Designing an antibody against a Sphingomonas peptidase inhibitor

The target is a peptidase inhibitor I78 family protein from Sphingomonas, possibly a single domain of it. The binder is an antibody Fv, with heavy and light chains each numbered sequentially.

Target: MMRLVTLLPLAFAAAACTPVDQAPPDAATPPSGAQCDATDVRALLGRMADAATVEEARTRAGARTVRQYVTGSALTMDFRPDRLNIETASDGTIVKVSCG

Starting design: VH: QVQLVQSGAEVKKPGSSVKVSCKASGGTFSLYRVSWVRQAPGQGLEWMGWIFPSYGRTNYAQKFQGRVIITADESSNTAYMELNSLKSEDTAVYYCAKHPITVANKNDVDLNNFFDIWGQGTMVTVSS VL: DIVLTQTPLSLPVSLGDQASISCRSSQSLQLSNGENYLHWYLQKPGQSPKLLIYKASNRFSGVPDRFSGSGSGTDFTLKISRVEAEDLGVYFCSQGLFGKPITFGAGTKLELK

Predicted structure:
């Protein structure tokens, strides 16, 4: 009969606990901003920022990481050329995207 | 030329309903978000609600919650506003208005909460 | 709801005058990103409103440079450096903070003396 291995819970927990904007520090500071381009993400404005939509936005922008925040949140003043910023309204609607 | 073209004027009795249409025509654009705004004779502007036509999501001003239904048909690029249980104070010009998406400062893309294109308006008169 | 108070409600002018219209908000319209979510429209007689200024100070495409917007937080101003006949009508301010109902000021009628 099948044996349950603890590897399945660890893999599941890792996937469930991977928030966006958790890239390693050295991966968050590439030398060029040309990597992220938010222009094609405009097709996703107005959608709910669920995990699938956020990943689609990241892919369309060519970004390595995502920072997601609610309108009016205080943000760090750093610039990261491979990061997509996704601003949401309080109901989770994507209202602004930018690279940086 | 991109335009929002609304259905014609209507005269209604109290207690009835009205449904106004708003079709985008000219040019090649889709309606990303459409608001309805009304203006009673000699009065200011009053926001009623918006819809995202592609998703069917809506938001209504509290004053109209329960009486207004905003819908859209993305395939025809048309939005609709239905106002139920009409009263004489609902006599107004009803406008549809488009929210733009702007691209600024390189890769900044905003869904805006202002209106760049307005329909011509639809007069709805409610009288007994 | 955010209340916008416009002053004056009626502004008589002569052509060529400078005009100034105030809009005061019951809440700050400035967010931590530094942007101010206040907009200006002109409604000419018998017409739909048209966008003039968005986010306090940005002229919309095709708007003449005699129109300028300024202010931040709760206090905003629209200026017309030299009024022309085509500028006559009712000016509305509007706020567009996300998560809040969109609201308008009561309007300022710009009219000839």
């Amino acid at each position: 009969m099948m044996r349950l291995v603890t590897l399945l819970p660890l893999a599941f927990a890792a996937a469930a606990c991977t928030p966006v904007d958790q890239a390693p520090p050295d991966a968050a500071t590439p030398p060029s901003g040309a990597q992220c381009d938010a222009t094609d993400v405009r097709a996703l404005l107005g959608r709910m920022a669920d995990a699938a939509t956020v990943e689609e936005a990241r892919t369309r922008a060519g970004a390595r990481t995502v920072r997601q925040y609610v309108t009016g949140s205080a943000l760090t003043m750093d610039f990261r050329p491979d990061r997509l910023n996704i601003e949401t309204a309080s109901d989770g609607t994507i209202v602004k995207v930018s690279c940086g | 030329q991109v335009q929002l073209v609304q259905s014609g004027a209507e005269v209604k009795k109290p207690g009835s309903s009205v449904k106004v249409s708003c079709k985008a025509s000219g040019g090649t654009f889709s309606l990303y978000r459409v608001s309805w705004v009304r203006q009673a004779p000699g009065q200011g502007l009053e926001w009623m609600g918006w819809i995202f036509p592609s998703y069917g999501r809506t938001n209504y001003a509290q004053k109209f919650q329960g009486r207004v239904i905003i819908t859209a048909d993305e395939s025809s690029n048309t939005a609709y506003m239905e106002l139920n249980s009409l009263k004489s104070e609902d006599t107004a010009v009803y406008y549809c208005a488009k929210h733009p998406i702007t691209v600024a400062n390189k890769n900044d893309v905003d869904l805006n909460n202002f209106f760049d294109i307005w329909g011509q308006g639809t007069m709805v008169t409610v009288s007994s | 709801d955010i209340v916008l108070t416009q002053t004056p409600l009626s502004l008589p002018v002569s052509l060529g005058d400078q005009a100034s219209i105030s809009c005061r908000s019951s809440q700050s319209l400035q967010l931590s990103n530094g942007e101010n979510y206040l907009h200006w429209y002109l409604q000419k007689p018998g017409q739909s409103p048209k966008l003039l200024i968005y986010k306090a100070s940005n002229r919309f495409s095709g708007v003449p440079d005699r129109f300028s917007g300024s202010g931040s937080g709760t206090d905003f101003t629209l200026k017309i450096s030299r009024v022309e006949a085509e500028d006559l009508g009712v000016y509305f301010c509007s706020q567009g903070l996300f998560g809040k109902p969109i609201t308008f000021g009561a309007g300022t009628k710009l009219e000839l003396k």

The site spans the target's helical and loop residues from Cys36 to Asp50, a loop at Thr71 to Ser73, and strands between Glu87 and Cys99. All structures and binding outcomes here come from computer prediction, not from experiment. Each candidate is built on, and compared with, the best so far, called the working design.

Problem: Should heavy L111I be avoided?

Solution: Yes, predicted binding drops. Heavy Leu111 rests against target Leu45 and Val95 and shares a backbone hydrogen bond with Val95. With isoleucine, the complex cannot be modelled reliably. Branching next to the backbone may spoil the fit, so leucine stays.

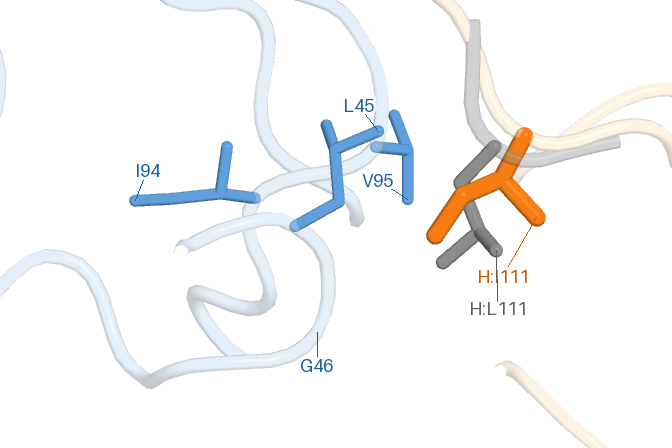
Heavy L111I near target Leu45 and Val95, with the old side chain gray, the new one orange and target residues blue. Here and below, any dashes link polar atoms that lie close in one sampled model; a bond that most other predictions lack is treated as absent in the text.

Problem: The claim is that heavy N107Y makes a better predicted binder. Agree or disagree?

Solution: Disagree; it is predicted to bind worse and is dropped. Heavy Asn107 lies against target Cys99. Tyrosine may be too bulky there, but no dependable placement emerges to confirm this.

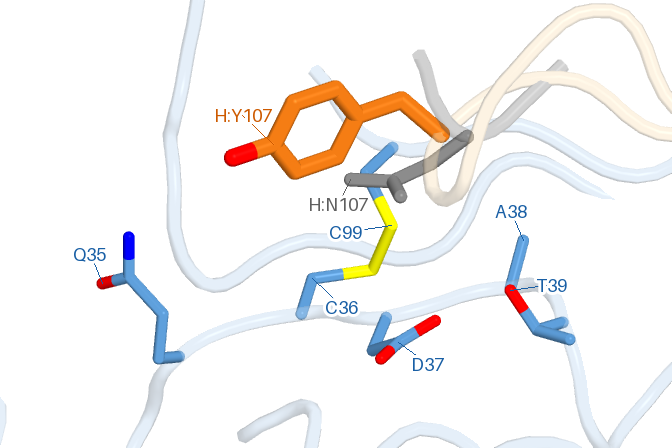
Heavy N107Y with target Gln35 to Thr39 and Cys99.

Problem: True or false: heavy Y32E costs some predicted binding.

Solution: False; predicted binding improves, and the mutation is kept. Heavy Tyr32 has no lasting target contact, whereas glutamate forms a salt bridge with target Arg42. Heavy Ile101 now also leans on that arginine. Pairing opposite charges likely explains the gain.

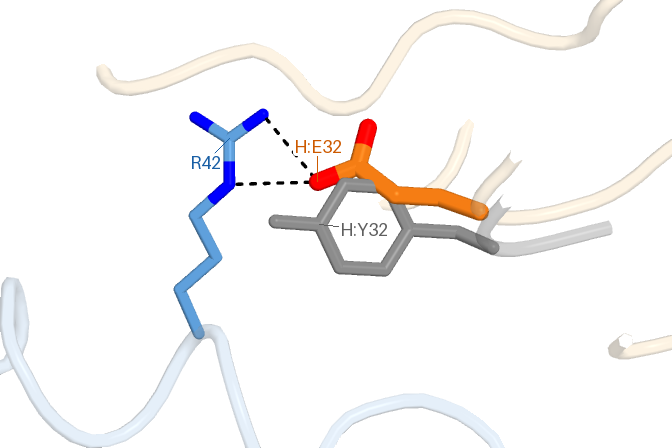
Heavy Y32E beside target Arg42.

Problem: Would heavy R57K bind better or worse than the working design?

Solution: Worse, by prediction, so arginine stays. Lysine preserves the salt bridge to target Asp91 and the hydrogen bond to Thr93, but loses the hydrogen bond to Gly46's backbone and the packing against Met48 and Thr93. Heavy Phe52 also leaves Thr93. Charge alone seems insufficient: arginine's broad tip can reach more partners at once.

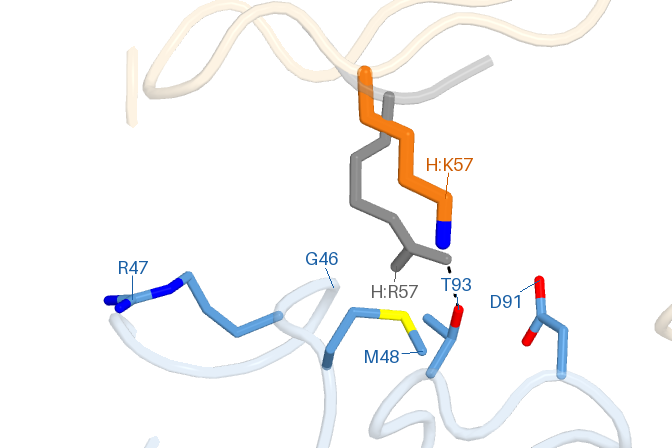
Heavy R57K with target Gly46, Met48, Asp91 and Thr93.

Problem: How does heavy L111V compare with the working design in predicted affinity?

Solution: It falls far short and is discarded. The modelled complex becomes too uncertain to read. Valine branches early like isoleucine and is also shorter, suggesting that target Leu45 and Val95 need leucine's shape and reach.

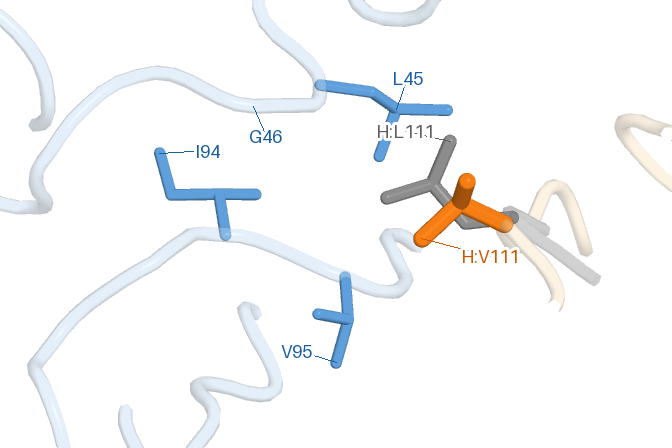
Heavy L111V near target Leu45 and Val95.

Problem: Should the combination of heavy E32Y, heavy P100G and light N33S be avoided?

Solution: Yes, predicted binding falls sharply, and none is kept. Tyrosine removes the charge that pairs with target Arg42. Heavy Pro100 has no steady contact, though glycine could loosen its loop, and light Asn33 only grazes target Lys96. No trustworthy structure results, and the blame cannot be divided.

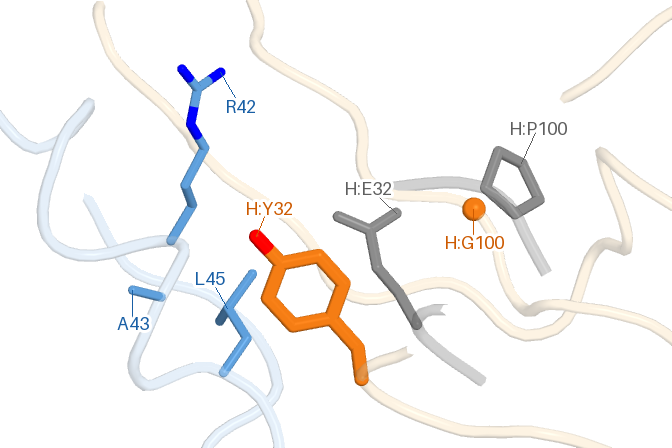
Heavy E32Y and P100G with target Arg42, Ala43 and Leu45.

Problem: The claim is that heavy D110T improves predicted binding. Agree or disagree?

Solution: Agree, it is predicted to bind better and becomes the working design. Heavy Asp110 lies against target Lys96, while threonine only brushes Leu45, Val95 and Lys96. Heavy Asp108 gains a salt bridge to Lys96, and heavy Lys106 leaves target Asp37. The benefit may be indirect, with threonine favoring an extended backbone alongside the target strand.

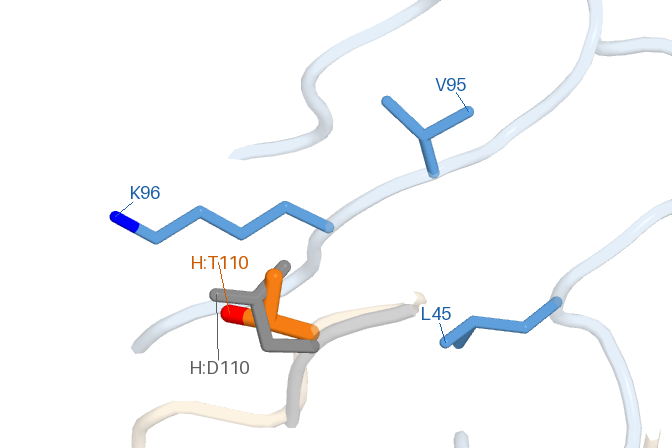
Heavy D110T with target Leu45, Val95 and Lys96.

Problem: True or false: heavy L31Q, heavy F52L and light S32D together cost predicted binding.

Solution: False; predicted binding is about unchanged, and the working design stands. Heavy Gln31 picks up target Ala43, and heavy Ser30 gains a hydrogen bond with Arg42. Heavy Leu52 keeps target Gly46 but loses Thr93, while light Asp32 touches target Gly72 without serine's hydrogen bonds to the Gly72 and Ser73 backbone. Gains and losses may cancel.

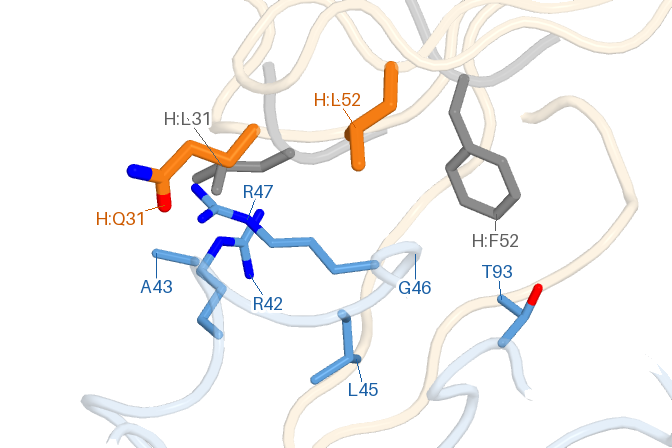
Heavy F52L and L31Q near target Arg42, Ala43, Gly46 and Thr93.

Problem: Would light N33K bind better or worse than the working design?

Solution: Better, in the prediction, and it carries forward. Light Asn33 has no stable contact here, and lysine merely skims target Tyr69 and Leu75. Light Glu35 replaces heavy Asp108 as the salt-bridge partner of target Lys96. These contacts do not clearly explain the gain.

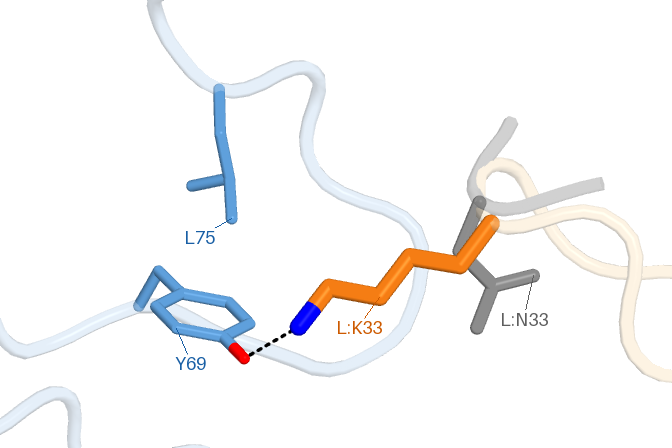
Light N33K near target Tyr69 and Leu75.

Problem: How do heavy R33M, F52R and P100D together compare with the working design?

Solution: They outperform it in predicted affinity, and all are adopted. Heavy Arg52 keeps phenylalanine's contact with target Gly46 and adds hydrogen bonds to the backbone of Ala43 and Leu45, where carbonyls at a helix end would suit it. Heavy positions 33 and 100 make no steady contact before or after. Light Lys33 now pairs with target Glu87, and heavy Asp108 reclaims Lys96 from light Glu35. No single mutation can be credited.

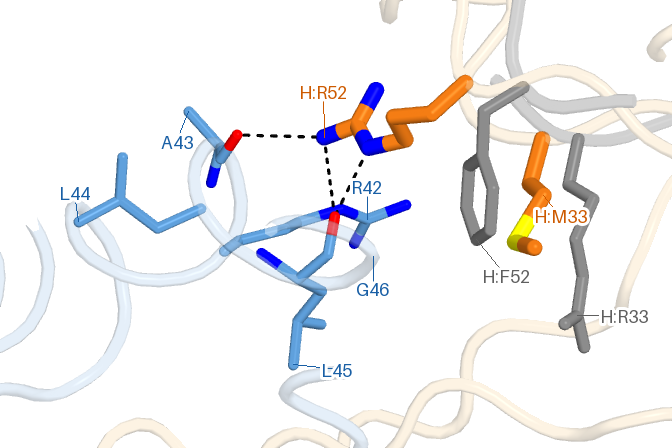
Heavy F52R and R33M with target Arg42 to Gly46.

Problem: Should heavy D108T with light L31F be avoided?

Solution: No, the pair boosts predicted binding and is retained. Heavy Thr108 gives up the salt bridge to target Lys96 but packs against it and Ser98. Light Phe31 covers target Thr71 and Gly72, as leucine does. Heavy Val109 gains target Thr39, while light Lys33 loses Glu87. Closer packing may outweigh the lost charge pairs, though either mutation could be responsible.

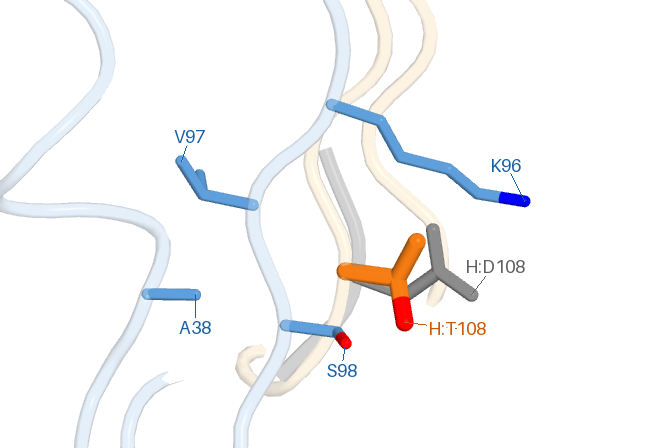
Heavy D108T with target Ala38, Lys96, Val97 and Ser98.

Problem: The claim is that heavy R57S gives a better predicted binder. Agree or disagree?

Solution: Disagree; predicted binding weakens, and arginine remains. Serine loses the contacts with target Gly46, Met48, Asp91 and Thr93, presumably because it is short and uncharged.

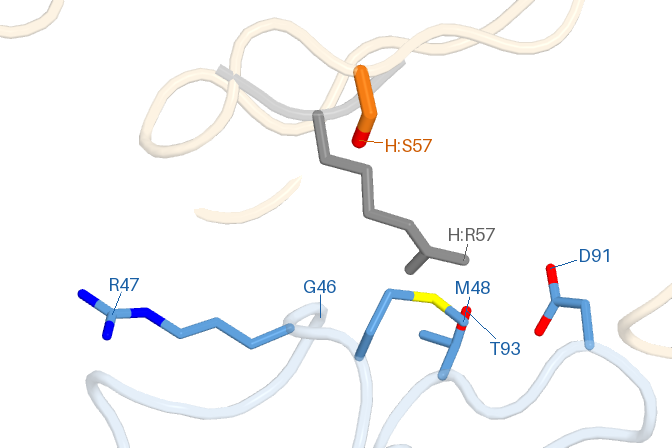
Heavy R57S with target Gly46, Met48, Asp91 and Thr93.

Problem: True or false: light Y37G costs predicted binding.

Solution: False; predicted binding holds about level, so the working design is unchanged. Light Tyr37 touches target Thr71 and glycine does not, suggesting that this contact contributes little.

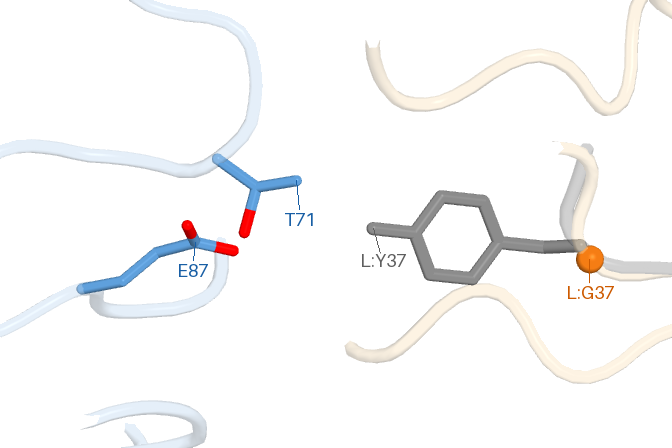
Light Y37G near target Thr71 and Glu87.

Problem: Would heavy E32Y, R52F and T108D together bind better or worse than the working design?

Solution: Worse, as modelled, so these reversions are rejected. Heavy Tyr32 loses the salt bridge to target Arg42, and heavy Phe52 cannot hydrogen-bond to Ala43 and Leu45. Heavy Asp108 regains its bridge to target Lys96, but heavy Val109 loses packing against Thr39 and Val97. The losses appear to outweigh the gains, though individual effects are unresolved.

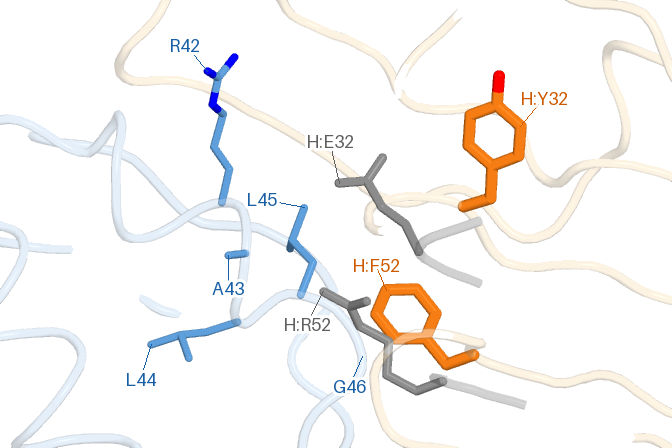
Heavy R52F and E32Y with target Arg42 to Gly46.

The best design carries heavy Y32E, R33M, F52R, P100D, D108T and D110T, with light L31F and N33K. It is predicted to bind far better than the start, with a confidently modelled interface.

Final design: VH: QVQLVQSGAEVKKPGSSVKVSCKASGGTFSLEMVSWVRQAPGQGLEWMGWIRPSYGRTNYAQKFQGRVIITADESSNTAYMELNSLKSEDTAVYYCAKHDITVANKNTVTLNNFFDIWGQGTMVTVSS VL: DIVLTQTPLSLPVSLGDQASISCRSSQSLQFSKGENYLHWYLQKPGQSPKLLIYKASNRFSGVPDRFSGSGSGTDFTLKISRVEAEDLGVYFCSQGLFGKPITFGAGTKLELK

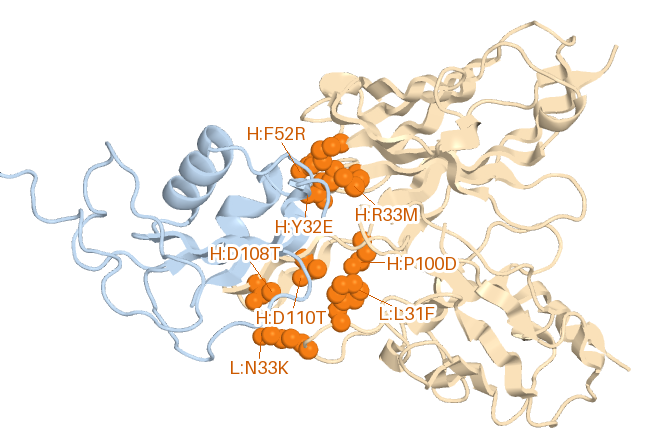
The final complex, with the target pale blue, the binder pale orange and side chains that differ from the start as orange spheres.

The predictions favor a heavy-chain loop that pairs backbones with the target strand, Asn107 to Cys99, Val109 to Val97 and Leu111 to Val95, while Val109 and Leu111 cover target Leu45. They also favor glutamate at heavy 32 for target Arg42, arginine at heavy 57 for target Asp91 and its neighbors, and threonine at heavy 110. Lysine at light 33 helps for unclear reasons. Heavy Arg52, heavy Thr108 and light Phe31 are supported only in combinations, and light Tyr37 seems dispensable. The predictions argue against isoleucine or valine at heavy 111, tyrosine at heavy 107, and lysine or serine at heavy 57.